A small protein binder at the sheet edge of a DUF3022 domain

The binder covers an exposed strand of the target, together with parts of the neighboring sheet and an adjacent helix. The target is a DUF3022 domain-containing protein from Trinickia, or possibly one domain of it.

Target sequence: MTAALDVRPSVVEIEHALSKSFPYPSTAITHVTDSRGVVTIRVSWVASAATMSILDSRCALNLVFEPEATARYAALRGADRLRAREGLRTLAEDEVRAHLPTGDSDLTECNLTVGVRASTIDEAVRGRA

The starting binder, 93 residues long: HSEKLIQRKLQFQISPNDFLLVLERDEGEKEVRAYVVPADPEVDIKISVLAYLIDEEKGQVRVHGLIDGKTEMSAAVYLPKKEIKETKKNFGQ

Folding the sequences together gives this model.
């Protein structure tokens, strides 16, 4: 039964929502699904400074979805589904703002990983207005 | 010099490695070749391309592939409006 559920469209929807908060030049958003169904979405972008031009130094946000979280999102419909992906976008923005360095303070810390559980999806649906 | 090869390289990451999606065709020919290579030639990871899509409205080029014949991956690279339009013109369809 679970083999018939194709989560790629759901993951691509989430990626597109995320792209709206990371409109940087050279933003790349990838995902990999391992054999256990864990989906990792990685958003990467070039860290600000022209001073980093000899190395394409990139910041990254990794969202690691438990299979239950991916399935939870995939089962949502209509307004709840929209709220969920907007909530995930807001979560991503907040995590980056809270935990990644600003300016040129410490570029070695420019890689953030956030776990996404089924409860994270539920919170995203509820976290508005 | 006139360029006989029309080529676009788009960088993405599958941690910890950088990869390039290469789209290319010979000038005057319609066939587009799409393949992925690691940026570091010492990396022994093969990604076979299953499909690519150039979405001008979203401003993205997306590749769907298999890592070492088994693990599914997808990468979307976002480009400025002018570049995505040119990429669609050269490599669309």
């Amino acid at each position: 039964m679970t083999a018939a559920l194709d989560v790629r469209p759901s993951v691509v929807e989430i990626e597109h929502a995320l792209s709206k908060s990371f409109p940087y030049p050279s933003t790349a958003i990838t995902h990999v699904t391992d054999s256990r169904g864990v989906v990792t979405i990685r958003v990467s972008w070039v860290a600000s400074a022209a001073t980093m031009s000899i190395l394409d130094s990139r910041c990254a946000l990794n969202l690691v979805f438990e299979p239950e979280a991916t399935a939870r999102y995939a089962a949502l419909r209509g307004a709840d589904r929209l709220r969920a992906r907007e909530g995930l976008r807001t979560l991503a923005e907040d995590e980056v703002r809270a935990h990644l360095p600003t300016g040129d303070s410490d570029l070695t810390e420019c890689n953030l990983t956030v776990g996404v559980r089924a409860s994270t999806i539920d919170e995203a649906v509820r976290g508005r207005a | 010099h006139s360029e006989k090869l029309i080529q676009r390289k788009l960088q993405f990451q599958i941690s910890p490695n950088d990869f390039l999606l290469v789209l290319e065709r010979d000038e005057g020919e319609k066939e587009v070749r799409a393949y992925v290579v690691p940026a570091d030639p010492e990396v022994d990871i093969k990604i076979s391309v299953l499909a690519y899509l150039i979405d001008e409205e979203k401003g993205q080029v997306r590749v769907h592939g298999l890592i070492d014949g088994k693990t599914e991956m997808s990468a979307a690279v976002y480009l400025p409006k002018k570049e995505i339009k040119e990429t669609k013109k050269n490599f669309g369809q």

The sixth strand of the binder pairs with the target's backbone from T27 to T33. Its first strand lies over target T30, V32 and R42, while its fifth faces R8, V12 and E15 on the target helix. All structures and outcomes here come from computation, and none has been checked by experiment. Each round mutates the template, meaning the best binder so far, and is compared with it.

Round 1 makes two mutations: V to I at position 63, in the fifth strand, and T to I at position 87, in the binder's helix. Neither original residue keeps contact with the target. With this pair, the predicted association seems to improve, and the variant becomes the template. Neither isoleucine engages the target, though binder S15 now rests against target R42 and binder Y78 loses its packing on target T27. Better packing within the binder may be responsible, but the contacts do not settle it.

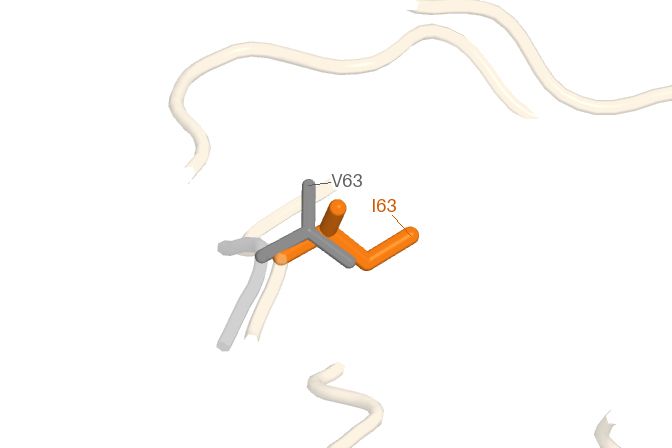
V to I at position 63, with no target residue near enough to draw; in the close-ups, old side chains are gray, new ones orange and target residues blue. Dashes in these pictures mark polar contacts in a single prediction; a bond that most other predictions lack is treated as absent in the text.

Round 2 changes S to L at position 74, in the pairing strand. The serine lies against target H31 and hydrogen-bonds to it through the backbone. The computed call is that binding is sharply down. No reliable complex emerges, possibly because a branched hydrophobic side chain fits poorly in this polar spot.

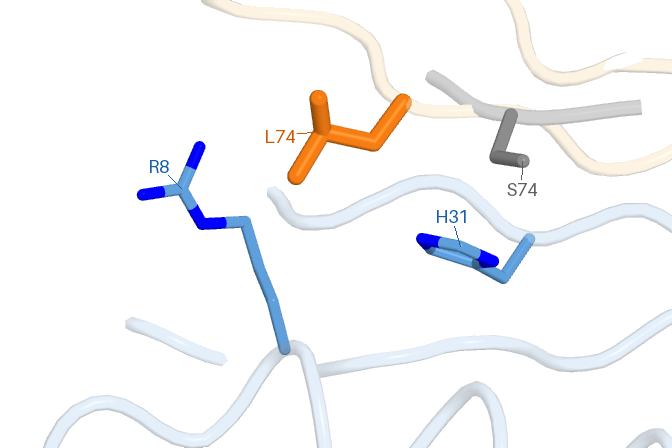
S to L at position 74, with target R8 and H31.

Round 3 combines S to E at position 15, a loop site touching target R42, with A to S at position 76, whose backbone pairs with target I29. The variant is predicted to be less able to bind. E15 of the binder forms a salt bridge to target R42 and a hydrogen bond to target N111. Binder S76 keeps its pairing, but neighboring A75 loses contact with target T30. New polar bonds evidently need not bring a net gain, although either mutation could be at fault.

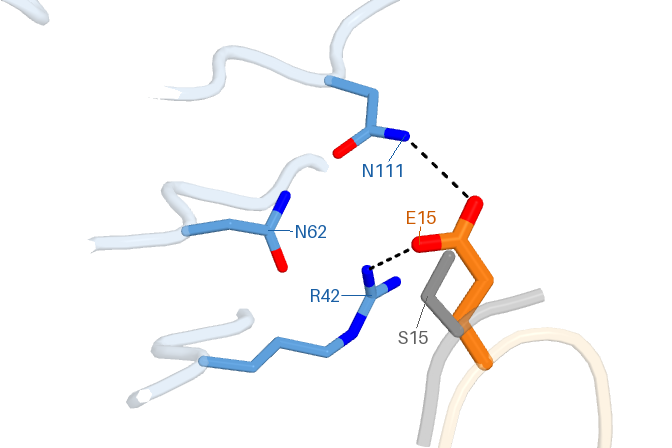
S to E at position 15, with target R42, N62 and N111.

Round 4 changes S to D at position 74, where the serine pairs with and touches target H31. Following this mutation, modelled binding is essentially unaltered, and the template stays. The aspartate preserves both interactions and adds a salt bridge to target R8, while binder Y78 gains contact with target Y24. A short polar side chain seems to fit, with the salt bridge perhaps only repaying the cost of stripping water from the charges.

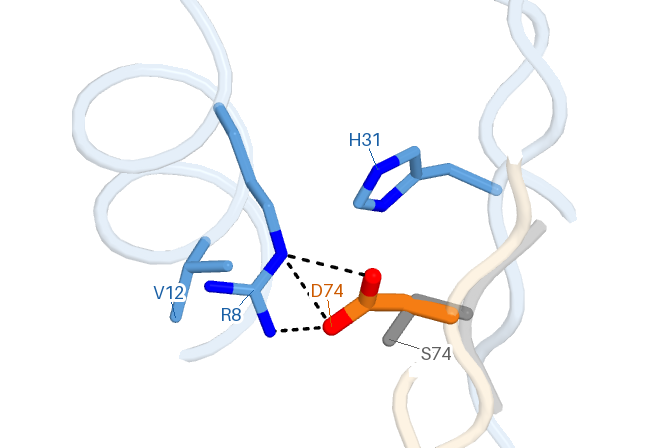
S to D at position 74, with target R8, V12 and H31.

Round 5 introduces E to A at position 72 and L to R at position 79. The glutamate pairs with the backbone of target T33 and, in this template, forms a salt bridge with target R8; the leucine, in a loop, only grazes target S26. Were the binder to take on both, the expected result would be an improvement in binding, so both are carried forward. Binder A72 keeps the backbone bond, R79 still just brushes target S26, and Y78 regains its packing on target T27. The salt bridge appears dispensable, but neither mutation can be credited alone.

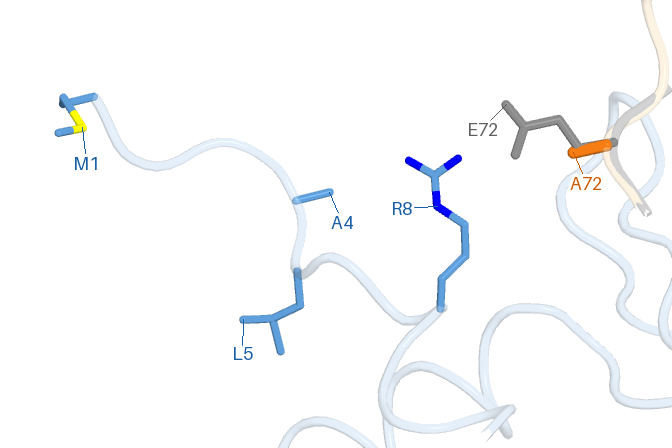
E to A at position 72, with target M1, A4, L5 and R8.

Round 6 pairs Q to I at position 11, a first-strand site in faint contact with target A28, with S to W at position 74, beside target H31. Against the template, the pair likely loses heavily on predicted binding. The binder finds no convincing placement. Given the leucine result, crowding by tryptophan is plausible, though the isoleucine may contribute.

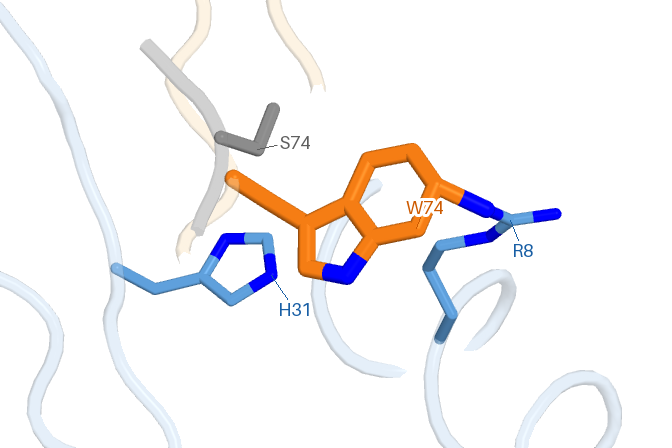
S to W at position 74, with target R8 and H31.

Round 7 changes Q to R at position 13 and R to E at position 62. The glutamine hydrogen-bonds to target T30 and R42; the arginine lies on target V12 and forms a salt bridge with target E15. With these mutations, the modelled association seems to deteriorate severely. No dependable pose remains. Each mutation brings like charges together, arginine near target R42 and glutamate near target E15, so either could repel the target.

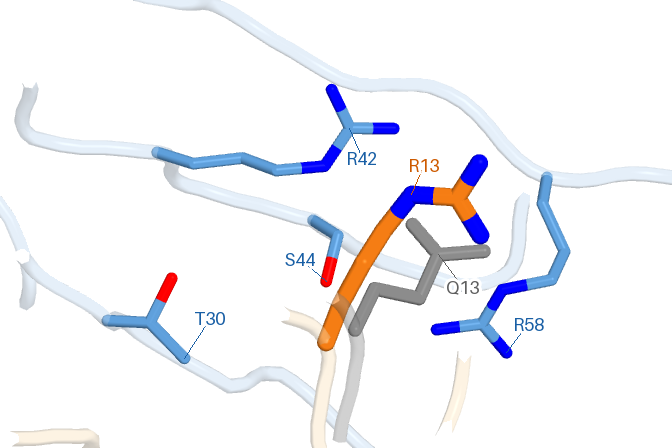
Q to R at position 13, overlaid on the earlier pose, with target T30, R42, S44 and R58.

Round 8 changes A to Y at position 76, the backbone partner of target I29. Here the prediction is that binding is far down. The complex becomes uncertain, suggesting that an aromatic ring has no room between the paired strands and the target helix.

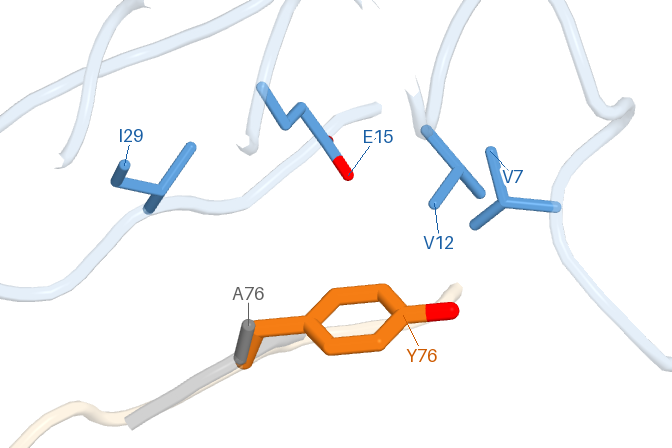
A to Y at position 76, with target V7, V12, E15 and I29.

Round 9 makes F to W at position 12 and Y to K at position 78. The phenylalanine rests on target T30, while the tyrosine spreads over target S19, T27 and I29 and pairs with the T27 backbone. This variant is expected to be much less able to bind. It has no well-defined pose. Lysine may lack the broad face needed at 78, or tryptophan may be too large at 12.

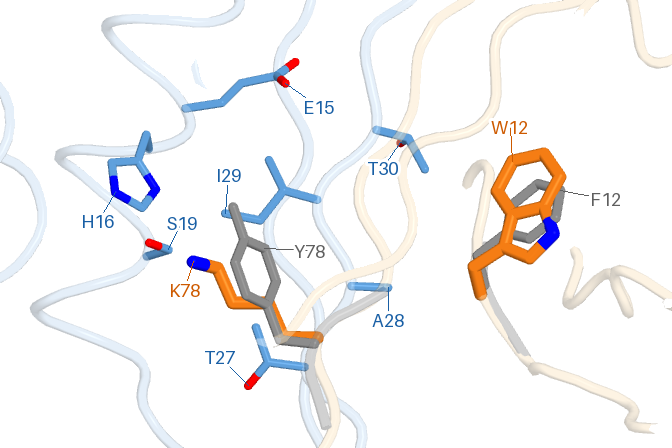
Y to K at position 78 and F to W at position 12, overlaid on the earlier pose, with target S19, T27, I29 and T30 among the residues shown.

Round 10 changes S to G at position 15, where the serine touches target R42. Following this mutation, predicted binding is enhanced, and the glycine enters the template. It hydrogen-bonds to target R42 through its backbone, while binder Q13 gains packing on that arginine and binder I14 on target T30. Glycine's small size and flexibility probably let the loop and first strand settle closer.

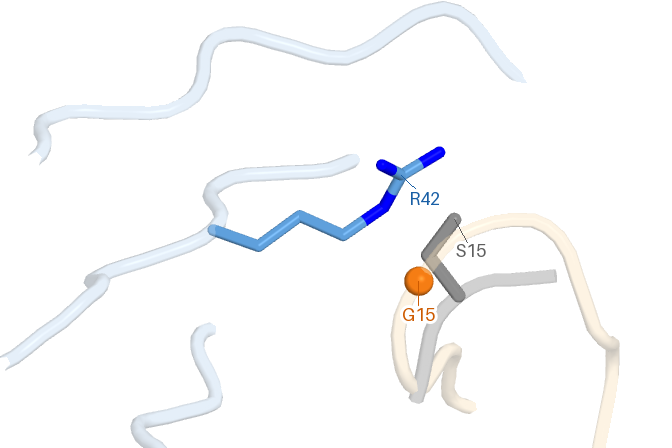
S to G at position 15, with target R42.

Round 11 combines K to I at position 58, a loop site lying against target H16, with R to E at position 62, the partner of target V12 and E15. Were the binder to adopt both, the computed result would be a large loss of binding. No credible complex forms. The charge reversal is shared with round 7, which makes repulsion from target E15 a likely cause, though it is never tested alone.

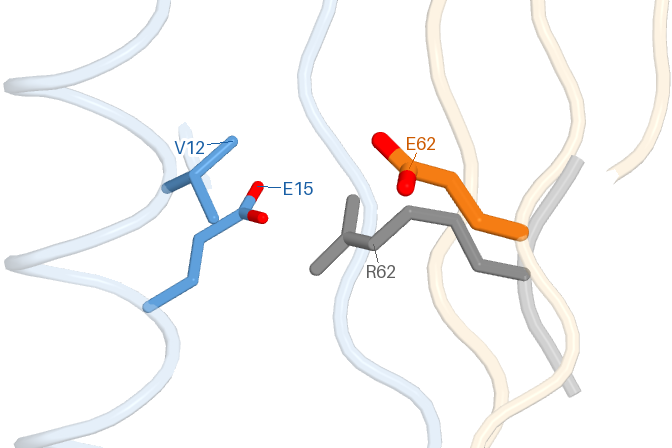
R to E at position 62, with target V12 and E15.

Round 12 changes V to I at position 43, a loop site with no lasting target contact. Against the template, it likely ties on predicted binding, and it is not retained. The isoleucine also stays clear of the target, as might be expected of a conservative change outside the interface.

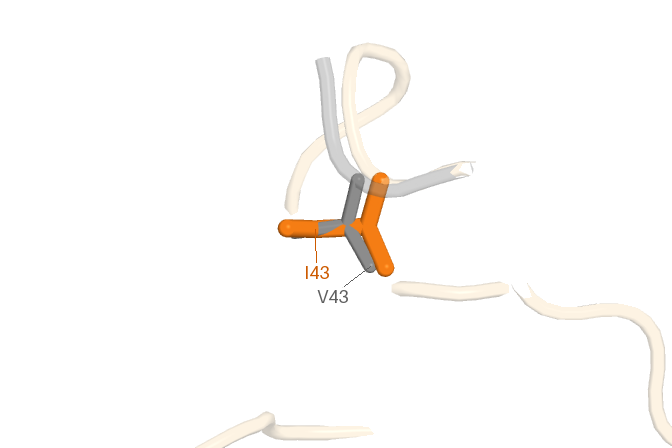
V to I at position 43, with no target residue near enough to draw.

Round 13 changes A to F at position 72, which pairs with target T33. With phenylalanine, the computed association seems to worsen greatly. The ring packs against target R8 and binder Q13 gains contact with target S44, but the backbone bond to target T33 disappears. Accommodating the ring may pry open this end of the strand pair.

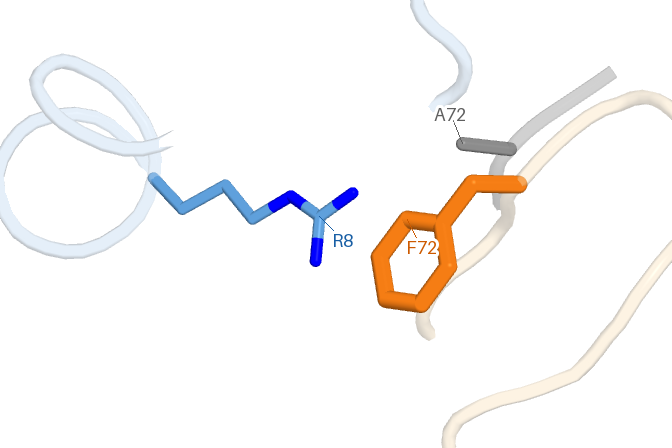
A to F at position 72, with target R8.

Round 14 makes A to S at position 76, opposite target I29, this time alone. The call from the model is that binding is down. The backbone pairing survives, but binder R62 loses its contacts with target V12 and E15. A hydroxyl may be unwelcome in this snug, largely nonpolar space, which could also account for round 3.

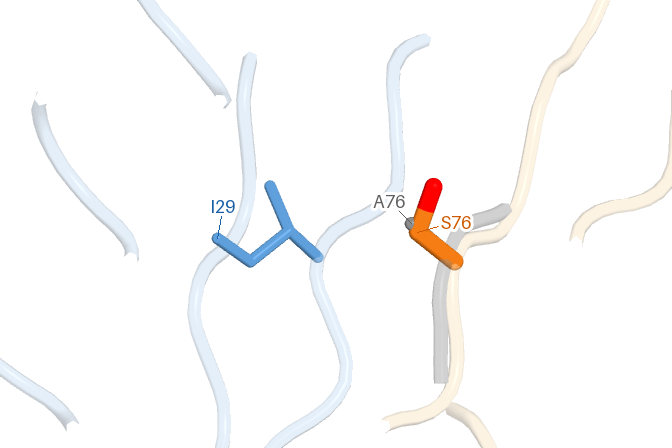
A to S at position 76, with target I29.

Round 15 introduces A to E at position 72, the partner of target T33, and I to H at position 87, which has no steady target contact. The variant is predicted to be far less able to bind. Its placement is unresolved. Histidine might disturb the binder's own packing, and the glutamate reverses part of round 5, but their effects cannot be separated.

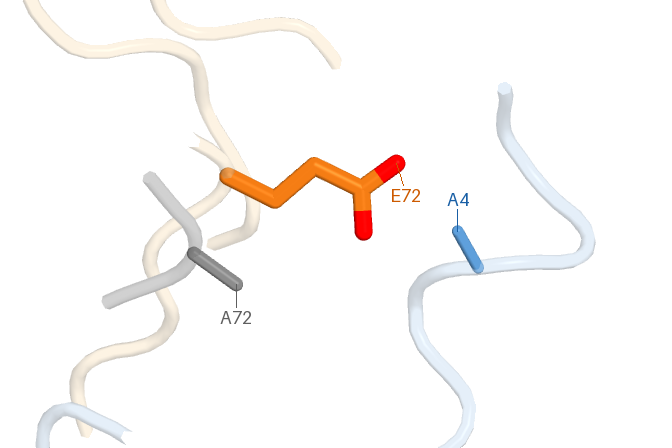
A to E at position 72, with target A4.

Round 16 changes I to Y at position 14 and Y to N at position 78. The isoleucine covers target T30 and V32, and the tyrosine covers target S19, T27 and I29. Following these mutations, modelled binding is greatly reduced. No trustworthy pose is found. Asparagine offers little of the ring's surface, and tyrosine may overfill position 14; either could suffice.

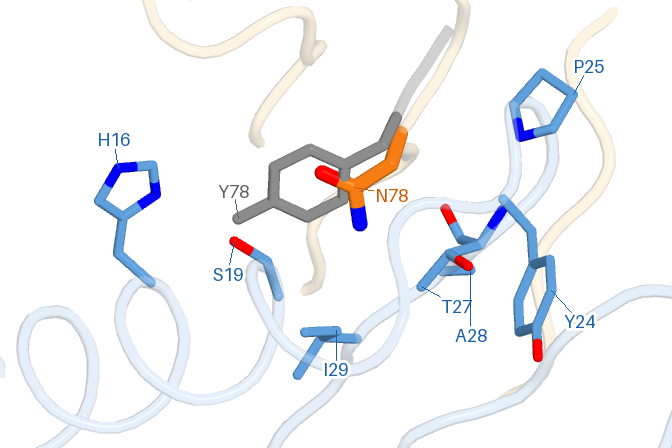
Y to N at position 78, overlaid on the earlier pose, with target S19, T27 and I29 among the residues shown.

Round 17 combines F to Y at position 12, over target T30, with A to P at position 76, paired with target I29. Were the binder to carry both, a steep loss of binding would be expected. The complex is again poorly defined. Proline lacks the amide hydrogen used in strand pairing and is the likelier cause, although the added hydroxyl at 12 is not cleared.

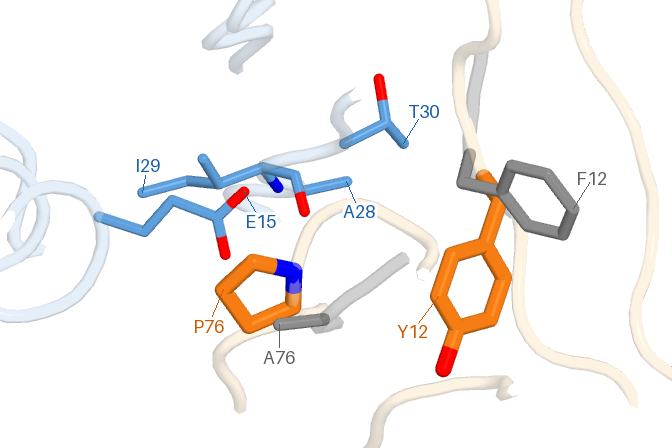
A to P at position 76 and F to Y at position 12, overlaid on the earlier pose, with target E15, A28, I29 and T30.

Round 18 makes A to E at position 72 and A to S at position 76, the backbone partners of target T33 and I29. Against the template, the pair likely loses by a wide margin in predicted binding. Both backbone bonds persist, but the glutamate forms no salt bridge with target R8. The loss exceeds that from the serine alone, suggesting that glutamate adds a penalty which the contacts do not fully explain.

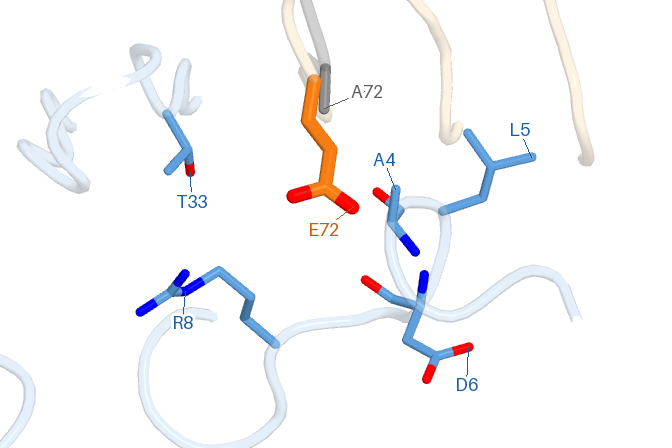
A to E at position 72, with target A4, L5, D6, R8 and T33.

The best design is the template from round 10, predicted to bind far better than the starting binder. It carries S to G at position 15, V to I at 63, E to A at 72, L to R at 79 and T to I at 87. In its confidently modelled complex, binder R79 hydrogen-bonds to target S26 and the backbone of target P25, and binder P80 rests on that proline.

Final sequence: HSEKLIQRKLQFQIGPNDFLLVLERDEGEKEVRAYVVPADPEVDIKISVLAYLIDEEKGQVRIHGLIDGKTAMSAAVYRPKKEIKEIKKNFGQ

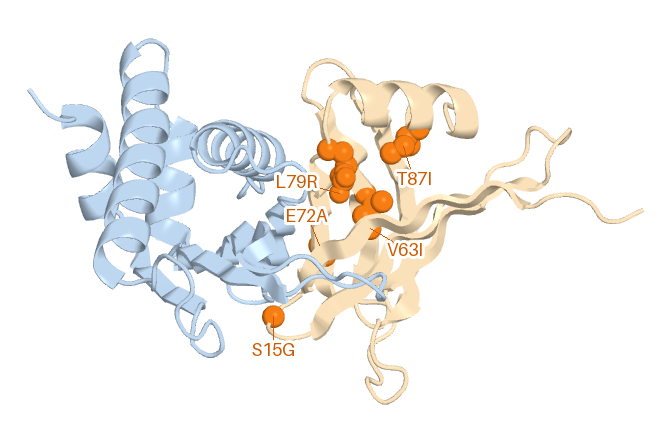
The whole final complex, with the target pale blue, the binder pale orange and side chains that differ from the start as orange spheres.

For this target, the predictions favor an unbroken strand pairing, with binder positions 72, 74, 76 and 78 opposite target T33, H31, I29 and T27. They prefer alanine at 72 and 76 and a short polar residue, serine or aspartate, at 74. Bulky side chains at these three sites are best avoided, as are serine and probably proline at 76, and probably glutamate at 72. Glycine is favored at 15, where the backbone meets target R42.

On the weaker evidence of paired mutations, the predictions also favor keeping the binder's aromatic Y78 over target I29, hydrophobic F12 and I14 over target T30 and V32, neutral Q13 beside target R42, K58 against target H16 and positive R62 opposite target E15. Throughout, a close fit along the sheet edge appears to count for more than added salt bridges.